# Side-chain chemistry at a minibinder interface with an Asp23/Gls24 protein

A site built from strands, a loop and a helix poses several chemical problems at once. Its backbone groups and charged side chains need partners if they give up water, while the nonpolar surfaces between them call for a close steric fit. The site considered here lies on an Asp23/Gls24 family envelope stress response protein from Bacillota.

Target sequence: MKSSSMNTHMGNISIDNEVIAQYAGSVAMECFGIVGMAGINVRDGVFGLLKKESMTRGINVSLTPEGKLVIDFHVIVSYGVNIPTVADNLIDSVRYKVEEFTGLEIEKMNVFVEGVKVID

Starting minibinder sequence: PSREEIAEHNKEVLQSVKEGDVLKIRYDGVIYDLKKKGKYIAFERDDRGILLVIPQIDDSARILKKPIEILERGKEN

Here is the predicted structure of the unmutated complex.
């Protein structure tokens, strides 16, 4: 497990990348058009829509050598949405909230649309 | 144009993107670079990072409800 850190006038603060992934995931789950994260289900090893409790399995957080964040989302979207627009809104929301939360700059976000789901 | 005509057009555009290609396109008023990245077609914007979409091109064509307009074809550096 990797940690991210930043310098302050009080010293370094270390934030667990898993905590960043959890927060980024919670923000993403509130975005219009996002059904949930995609990944390998721990119960049966099958790739698909993850339960909320496991959503960070579809989110990868890493650091560049310069100390900036790279965040990859693997998502399932609602059928019929404008996928580029959904992804742009996800990126905007996550960038704003995660940069505020961590004090770290996000260098890049990649959104992998792994599938679509019909919502009744 | 009908939804089927748009889907067929978009399918043809997405299928035309080969490894190493860069297609500059407009989709729903936004300009992207299309690139093939393994099983994905990436919709890239220089100012925002990389949007990588849908592993199955047929599904992508059907859910992209606006026509993709090709502006320029080129190659990666």
């Amino acid at each position: 497990m990797k940690s991210s850190s930043m310098n302050t006038h009080m010293g370094n603060i270390s934030i667990d990348n898993e905590v960043i992934a959890q927060y980024a995931g919670s923000v993403a789950m509130e975005c219009f058009g996002i059904v949930g994260m995609a990944g390998i289900n721990v119960r049966d090893g099958v790739f698909g829509l993850l339960k909320k409790e496991s959503m960070t399995r579809g989110i990868n957080v890493s650091l560049t050598p310069e100390g900036k964040l790279v965040i990859d989302f693997h998502v399932i979207v609602s059928y019929g949405v404008n996928i580029p627009t959904v992804a742009d809104n996800l990126i905007d929301s996550v960038r704003y909230k995660v940069e505020e939360f961590t004090g770290l700059e996000i260098e890049k976000m990649n959104v992998f649309v792994e599938g679509v789901k019909v919502i009744d | 144009p009908s939804r089927e005509e748009i889907a067929e057009h978009n399918k043809e555009v997405l299928q035309s993107v080969k490894e190493g290609d860069v297609l500059k396109i407009r989709y729903d008023g936004v300009i992207y670079d299309l690139k093939k990245k393994g099983k994905y077609i990436a919709f890239e914007r220089d100012d925002r990072g990389i949007l990588l979409v849908i592993p199955q091109i047929d599904d992508s064509a059907r859910i992209l409800k606006k026509p993709i307009e090709i502006l320029e074809r080129g190659k990666e550096n």

All structures are modelled, so every effect on binding is a prediction rather than a measurement. Each mutant is made from, and compared with, the best design so far, called the reference. Residues numbered above 77 belong to the target; the rest are the binder's unless stated otherwise.

## The target's loop and adjoining helix

I63N/K65L alters the binder's Ile63, which lies in the second helix against the target's Ile83 and Val116, and Lys65, a loop residue resting on Gly80. The modelled interface improves greatly, and this mutant becomes the reference. Asn63 hydrogen-bonds to the backbone of Ser78, Gly80 and Val81, and its main chain pairs with Ile83. Leu65 lies against Val81 and Asn82, with a backbone hydrogen bond to the latter. Satisfying the loop's polar groups probably helps, although neither mutation can be credited alone.

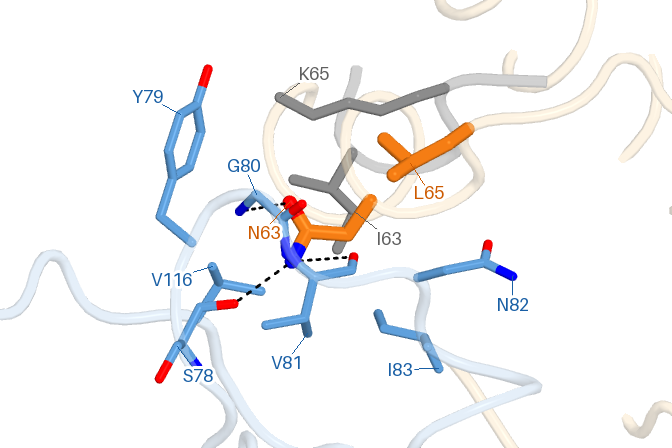
I63N/K65L beside target residues Ser78 to Ile83 and Val116, with old side chains in gray, new ones in orange and target residues in blue. Each close-up shows one of several predicted models, with close polar atoms joined by dashes; some don't hold up in repeat predictions, and the text doesn't count them.

Y27W/N63D replaces that asparagine together with Tyr27, a first-strand residue that hydrogen-bonds to the target's Asn82 and touches Pro84. The mutant is far inferior by the score. Trp27 keeps only the Pro84 contact, and Asp63 merely grazes Tyr79 and Val81. A carboxylate cannot donate hydrogen bonds to backbone carbonyls and is costly to bury, which may explain much of the loss.

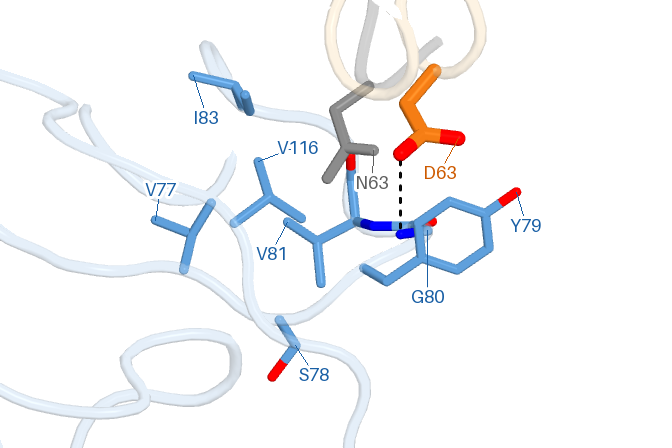
N63D with target residues Ser78 to Val81 and Ile83.

In R45M/N63D, the same change at the loop-binding Asn63 accompanies replacement of Arg45, which forms a salt bridge from the third strand to the target's Asp88. The modelled interface deteriorates severely. The binder cannot be placed reliably, so no new contacts can be described. Suspicion falls on Asp63, common to this mutant and the previous one, though removing the salt bridge may contribute.

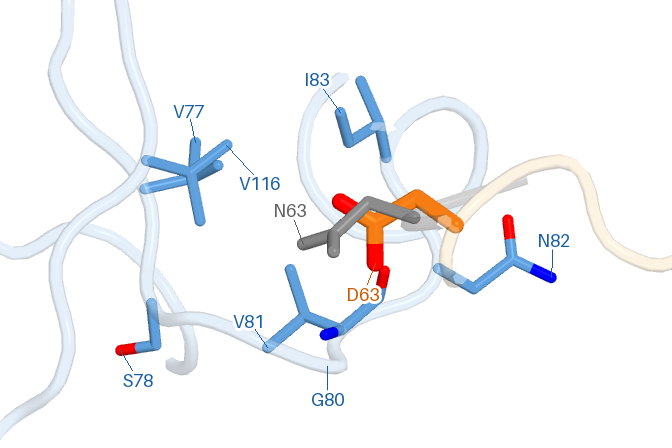
N63D with the target's Ser78, Gly80, Val81, Asn82 and Ile83.

R3E/R45Y changes the same partner of Asp88, along with Arg3 in the first helix, which only brushes the target's Gly80. By the score, this pair is inferior. Neither new residue holds a steady contact with the target. Loss of the salt bridge is the likelier cause, but the charge reversal at position 3 cannot be excluded.

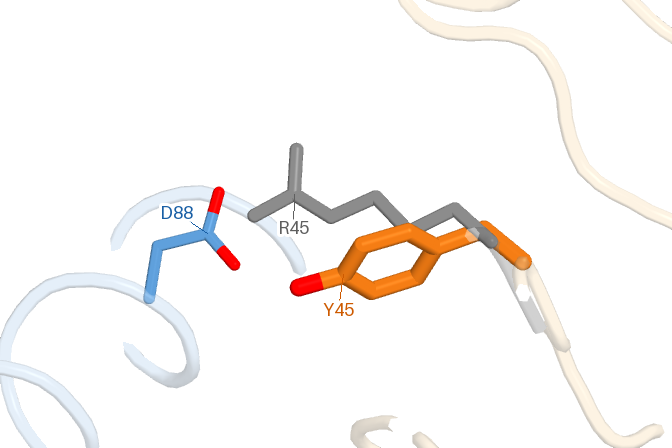
R45Y and the target's Asp88.

## The paired strands

G49A/I50T falls in the binder's fourth strand, where Gly49 scarcely reaches the target's Ile91 and Met109, and Ile50 pairs its backbone with Met109 and Val111. The mutant is superior by the score, and both mutations are carried forward. Ala49 rests against Ile91, Thr50 adds a hydrogen bond to Lys108 while keeping the pairing, and neighbouring Arg48 gains contacts with Arg95. The added methyl group, the hydroxyl or both may be responsible.

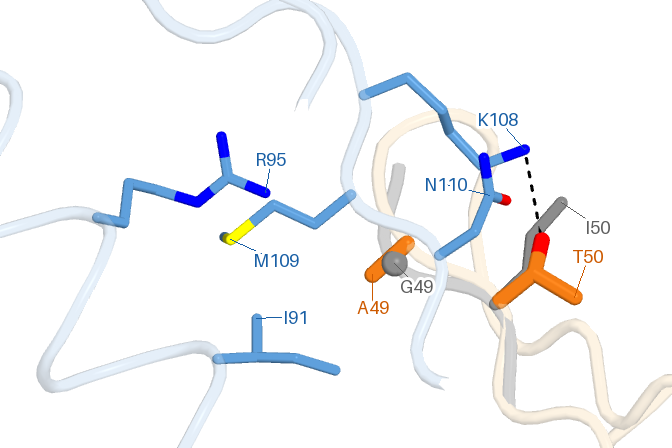
G49A/I50T among the target's Ile91, Arg95, Lys108, Met109 and Asn110.

K39E/L52A reverses the charge of a loop lysine that lightly touches the target's Phe47 and Glu114, and shortens Leu52, which covers Asn110 and Phe112. Here the modelled interface deteriorates. Ala52 retains the backbone pairing and the Phe112 contact but loses Asn110, while Glu39 has no steady partner. Reduced packing is a plausible cause, as is an added negative charge near Glu114.

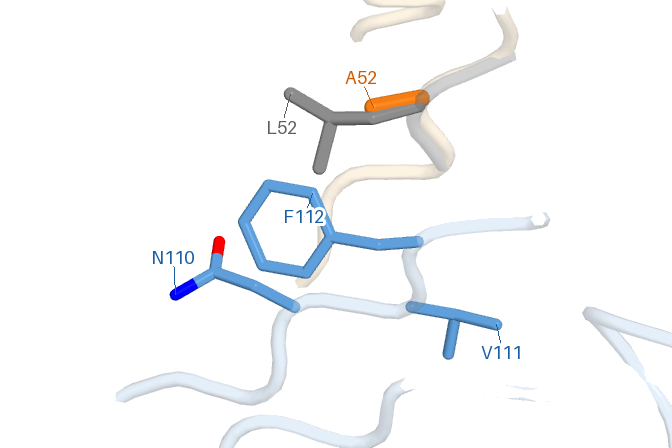
L52A opposite the target's Asn110, Val111 and Phe112.

T50W/L52Y puts aromatic rings in place of Thr50, the partner of Lys108, and Leu52, which lies over Asn110 and Phe112. The result is inferior by the score. Backbone pairing persists and Tyr52 touches the same residues as leucine, but the Lys108 hydrogen bond disappears, as do the hydrogen bond and packing between the binder's Arg48 and Arg95. The extra bulk apparently offers nothing to offset these losses.

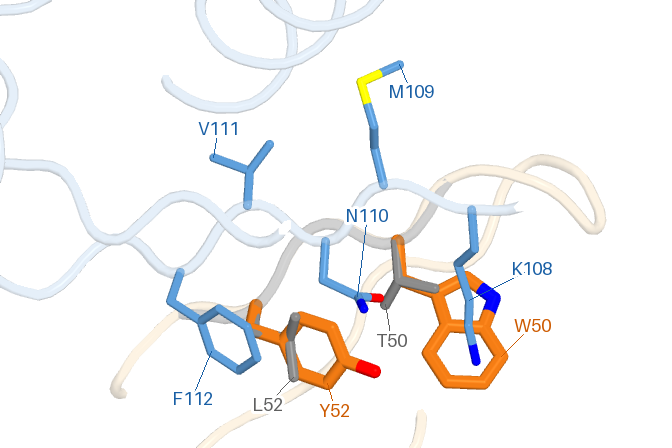
T50W/L52Y along target residues Lys108 to Phe112.

## The helix face and the flanks of the sheet

Y27E/R48K changes Tyr27, on the target's Asn82 and Pro84, and Arg48, which forms a salt bridge with Glu99, hydrogen-bonds to the Ile106 backbone and contacts Arg95 and Met109. The score is essentially unchanged. Glu27 still bonds to Asn82, while Lys48 loses Glu99 and Ile106 but keeps its main-chain bonds. Either the lost contacts matter little, or a new hydrogen bond from the binder's Tyr32 to Asp88 compensates.

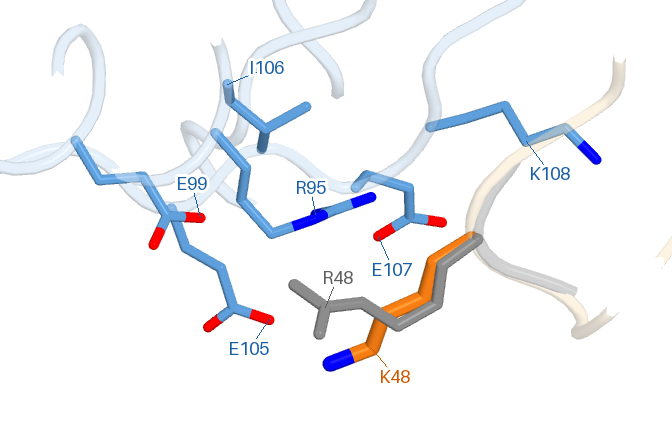
R48K near the target's Arg95, Glu99 and Ile106.

R48Y/N63Y substitutes tyrosine both for the arginine that reaches Glu99 and for the asparagine bonded to the target's loop. A large deterioration of the modelled interface follows. Tyr48 keeps only its backbone pairing with Met109; Tyr63 contacts Ile83 and Val116 but makes none of the amide's bonds to the loop. The rings may be too bulky for one or both sites.

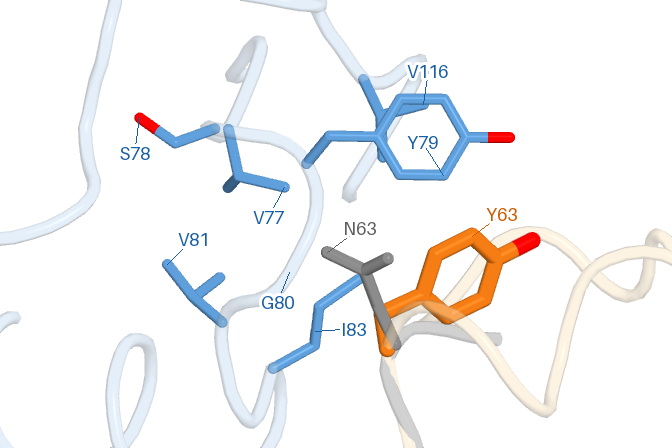
N63Y with target residues Ser78 to Val81, Ile83 and Val116.

R48Q alone removes the guanidinium group that engages the target's Glu99 and Ile106. This mutant is about level with the reference. Gln48 preserves the main-chain hydrogen bonds to Arg95 and Met109, as lysine does. In this arrangement, the backbone at position 48 seems to matter more than the charge.

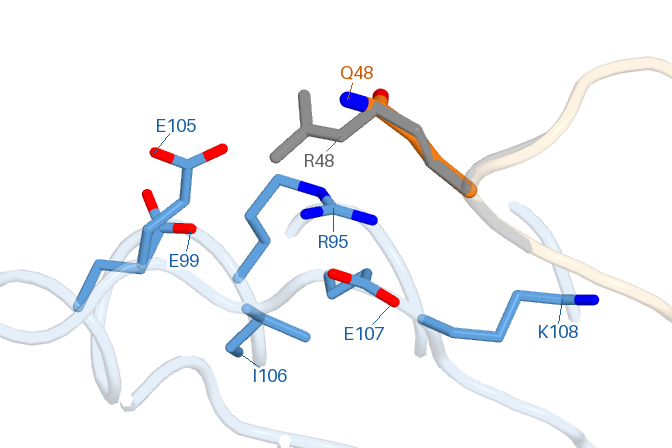
R48Q near the target's Arg95, Glu99 and Ile106.

L51F enlarges a fourth-strand leucine nestled against the target's Ile83, Pro84 and Ala87. The modelled interface neither improves nor deteriorates appreciably. Phe51 keeps those contacts and reaches Val111, while the binder's Leu52 loses touch with Asn110. This nonpolar patch appears to accommodate a larger side chain without rewarding it, and leucine is retained.

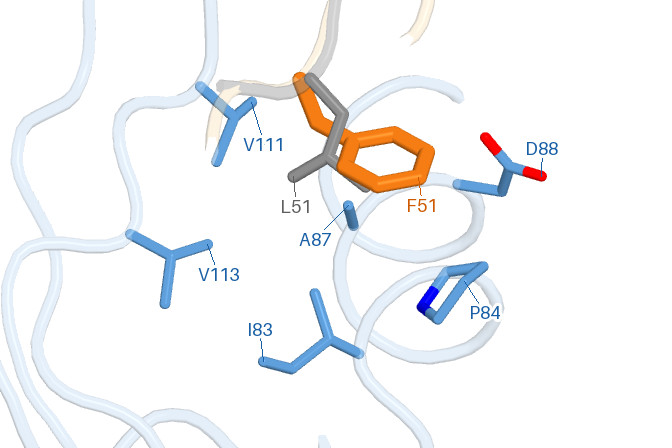
L51F against the target's Ile83, Pro84, Ala87 and Val111.

## Around the binder's second helix

K39G/N63T removes the lysine lying near the target's Phe47 and Glu114 and exchanges the loop-binding amide of Asn63 for a branched alcohol. The mutant proves inferior by the score. Gly39 makes no steady contact, and Thr63 sits against Ile83 and Val116 without bonding to Ser78, Gly80 or Val81. Threonine may fit this site less well, although glycine could also loosen the binder's own loop.

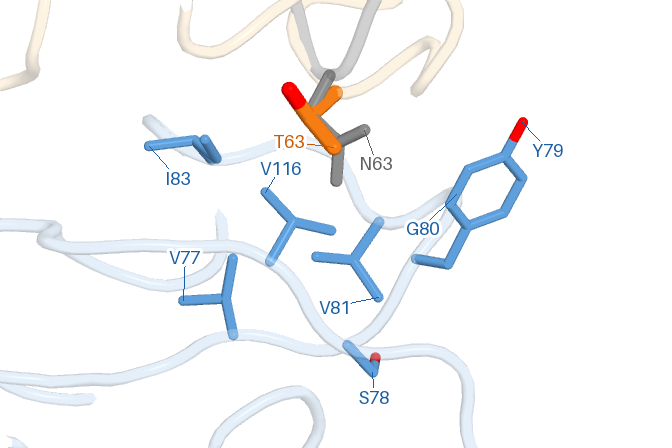
N63T with target residues Ser78 to Val81, Ile83 and Val116.

Y27N/L65N places amides where Tyr27 lies on the target's Asn82 and Pro84 and Leu65 lies on Val81 and Asn82. The modelled interface deteriorates. Both new residues hydrogen-bond to Asn82, and Asn65 adds a bond to the Gly80 backbone, but their packing against Pro84 and Val81 is gone. Extra polar contacts, here and nearby, seem not to make up for the nonpolar surface removed.

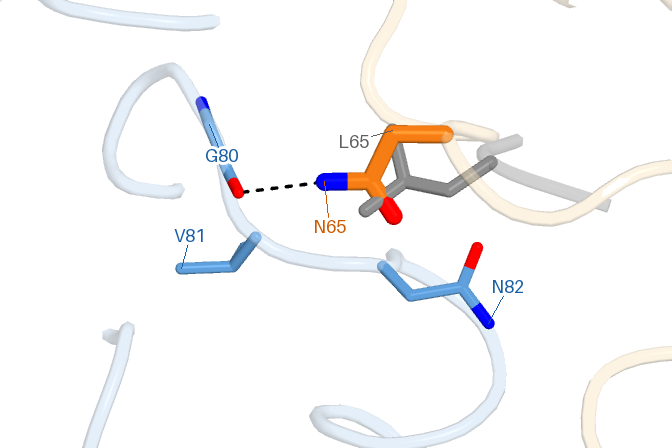
L65N beside the target's Gly80, Val81 and Asn82.

Y40M/R62I alters Tyr40 in the third strand, which lies against the target's Phe112 and hydrogen-bonds to Glu114, and Arg62 in the second helix, which rests on Tyr79. By the score, the mutant is markedly inferior. Met40 retains Phe112 but not Glu114, Ile62 has no lasting contact, and the binder's Leu51 and Leu52 lose some packing. Either original residue, or both, may help to seat the binder.

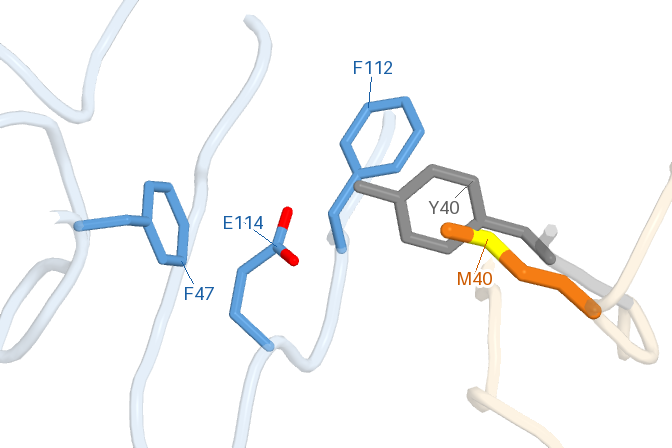
Y40M with the target's Phe47, Phe112 and Glu114.

R48Q/N63V again replaces the arginine bridging to Glu99, now together with the asparagine bonded to the backbone of Ser78, Gly80 and Val81. The score hardly moves, and the reference stands. Gln48 keeps its main-chain bonds, while Val63 fits against Tyr79, Ile83 and Val116. Since R48Q alone is neutral, the amide at position 63 appears dispensable. Compact nonpolar packing, including a Tyr79 contact that threonine and tyrosine lack, may substitute for its hydrogen bonds.

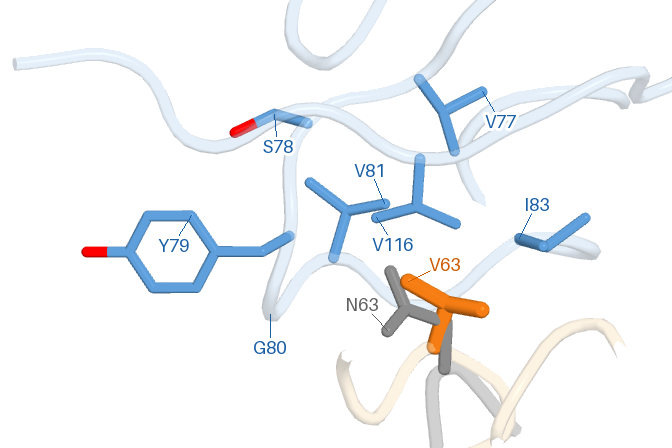
N63V with the target's Tyr79, Gly80, Ile83 and Val116.

## Strand ends and neighbouring loops

V53S puts a small polar residue toward the end of the fourth strand, where Val53 leans on the target's Val113. The modelled interface improves, and this mutant becomes the reference. Ser53 pairs its backbone with Val113, and the preceding stretch shifts register by about one residue. Ala49 now pairs with Met109 and Val111, Thr50 touches Ala87, Leu51 covers Asn110 and Phe112, and Leu52 meets Ile83 and Val113.

Nearby, the binder's Asp47 gains a salt bridge with Arg95 and a backbone bond with Met109, while Arg48 bridges to Asp88 and Asp92. The gain probably comes from this rearrangement, even though it brings the binder's Lys37 close to the like-charged Lys108.

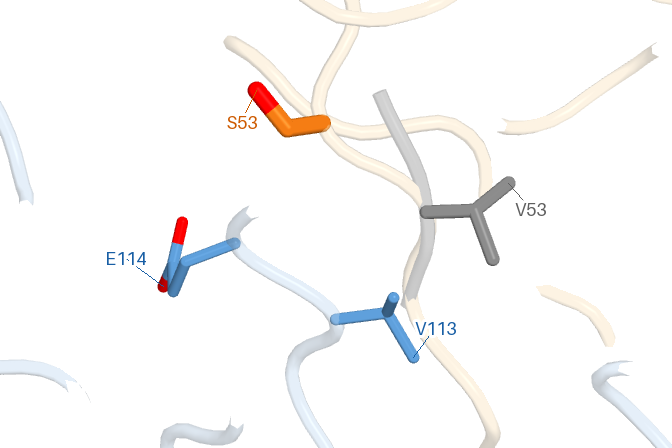
V53S beside the target's Val113 and Glu114, with the old binder laid onto the new pose.

R3L/L65R changes Arg3, in marginal contact with the target's Tyr79 and Gly80, and Leu65, which covers Val81 and Asn82. Mutant and reference are comparable by the score, and neither mutation is kept. Leu3 has no steady contact; Arg65 gives up Asn82 but lies along Gly80 and Val81. The aliphatic part of arginine may stand in for leucine.

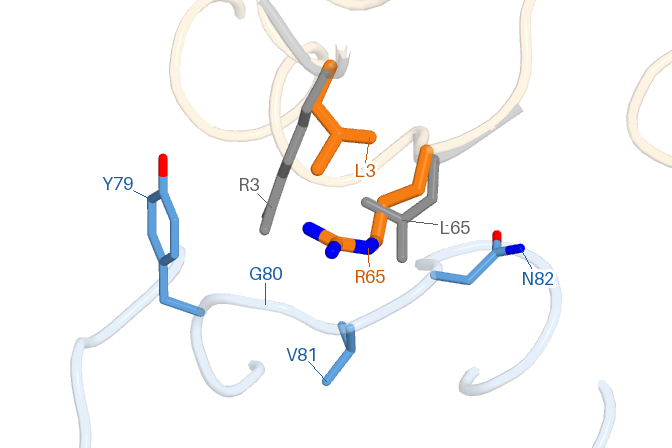
R3L/L65R with target residues Tyr79 to Asn82.

D47N neutralizes the loop aspartate that forms a salt bridge with the target's Arg95 and pairs with the Met109 backbone. The modelled interface deteriorates sharply. The binder adopts a different pose, in which Asn47 makes a backbone hydrogen bond to Lys97. Because the two side chains are nearly the same size, the charge probably helps to hold the reference pose.

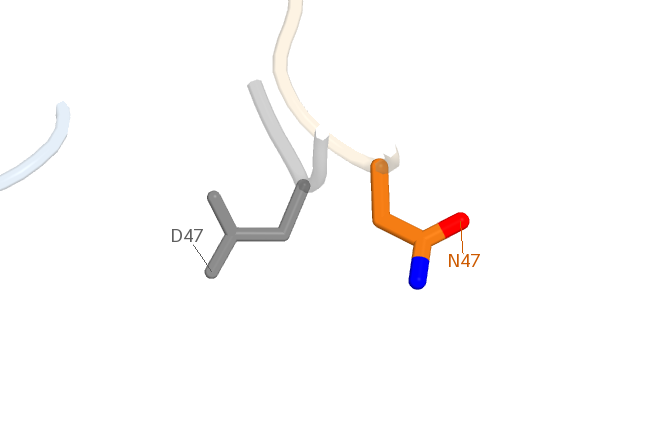
D47N, with the old binder laid onto the new pose and no target residue close enough to be drawn.

## What the target asks of a binder

The best design overall is G49A/I50T/V53S/I63N/K65L, which is far superior to the start by the score and has a confidently predicted interface.

Its sequence: PSREEIAEHNKEVLQSVKEGDVLKIRYDGVIYDLKKKGKYIAFERDDRATLLSIPQIDDSARNLLKPIEILERGKEN

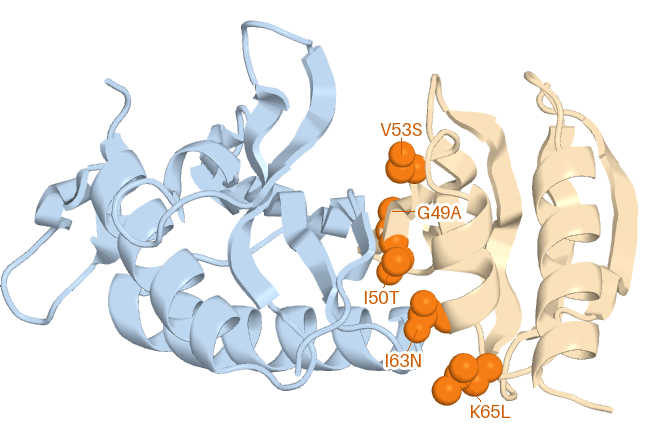
The whole final complex, with the target in pale blue, the binder in pale orange and the side chains that differ from the start as orange spheres.

The predictions favor a binder strand paired with the target's Met109, Val111 and Val113, carrying small residues at positions 49, 50 and 53 and nonpolar ones such as leucine at 51 and 52. Along the target's helix they favor complementary charges: most clearly Asp47 opposite Arg95, and probably Arg45 opposite Asp88. Position 48 accepts lysine or glutamine, although this tolerance, like the results at positions 49 to 52, is tested only before the register shifts.

At the target's loop, the models prefer a compact, uncharged residue at position 63, either asparagine for hydrogen bonding or valine for packing. Positions 27 and 65 appear to need enough length to cover Pro84 and Val81, and Tyr40 and Arg62 are best retained against Glu114 and Tyr79. The predictions argue most directly against neutralizing Asp47. On the evidence of paired mutations, they also disfavor aspartate, tyrosine or threonine at 63, alanine at 52, aromatic rings at both 50 and 52, and short amides at both 27 and 65.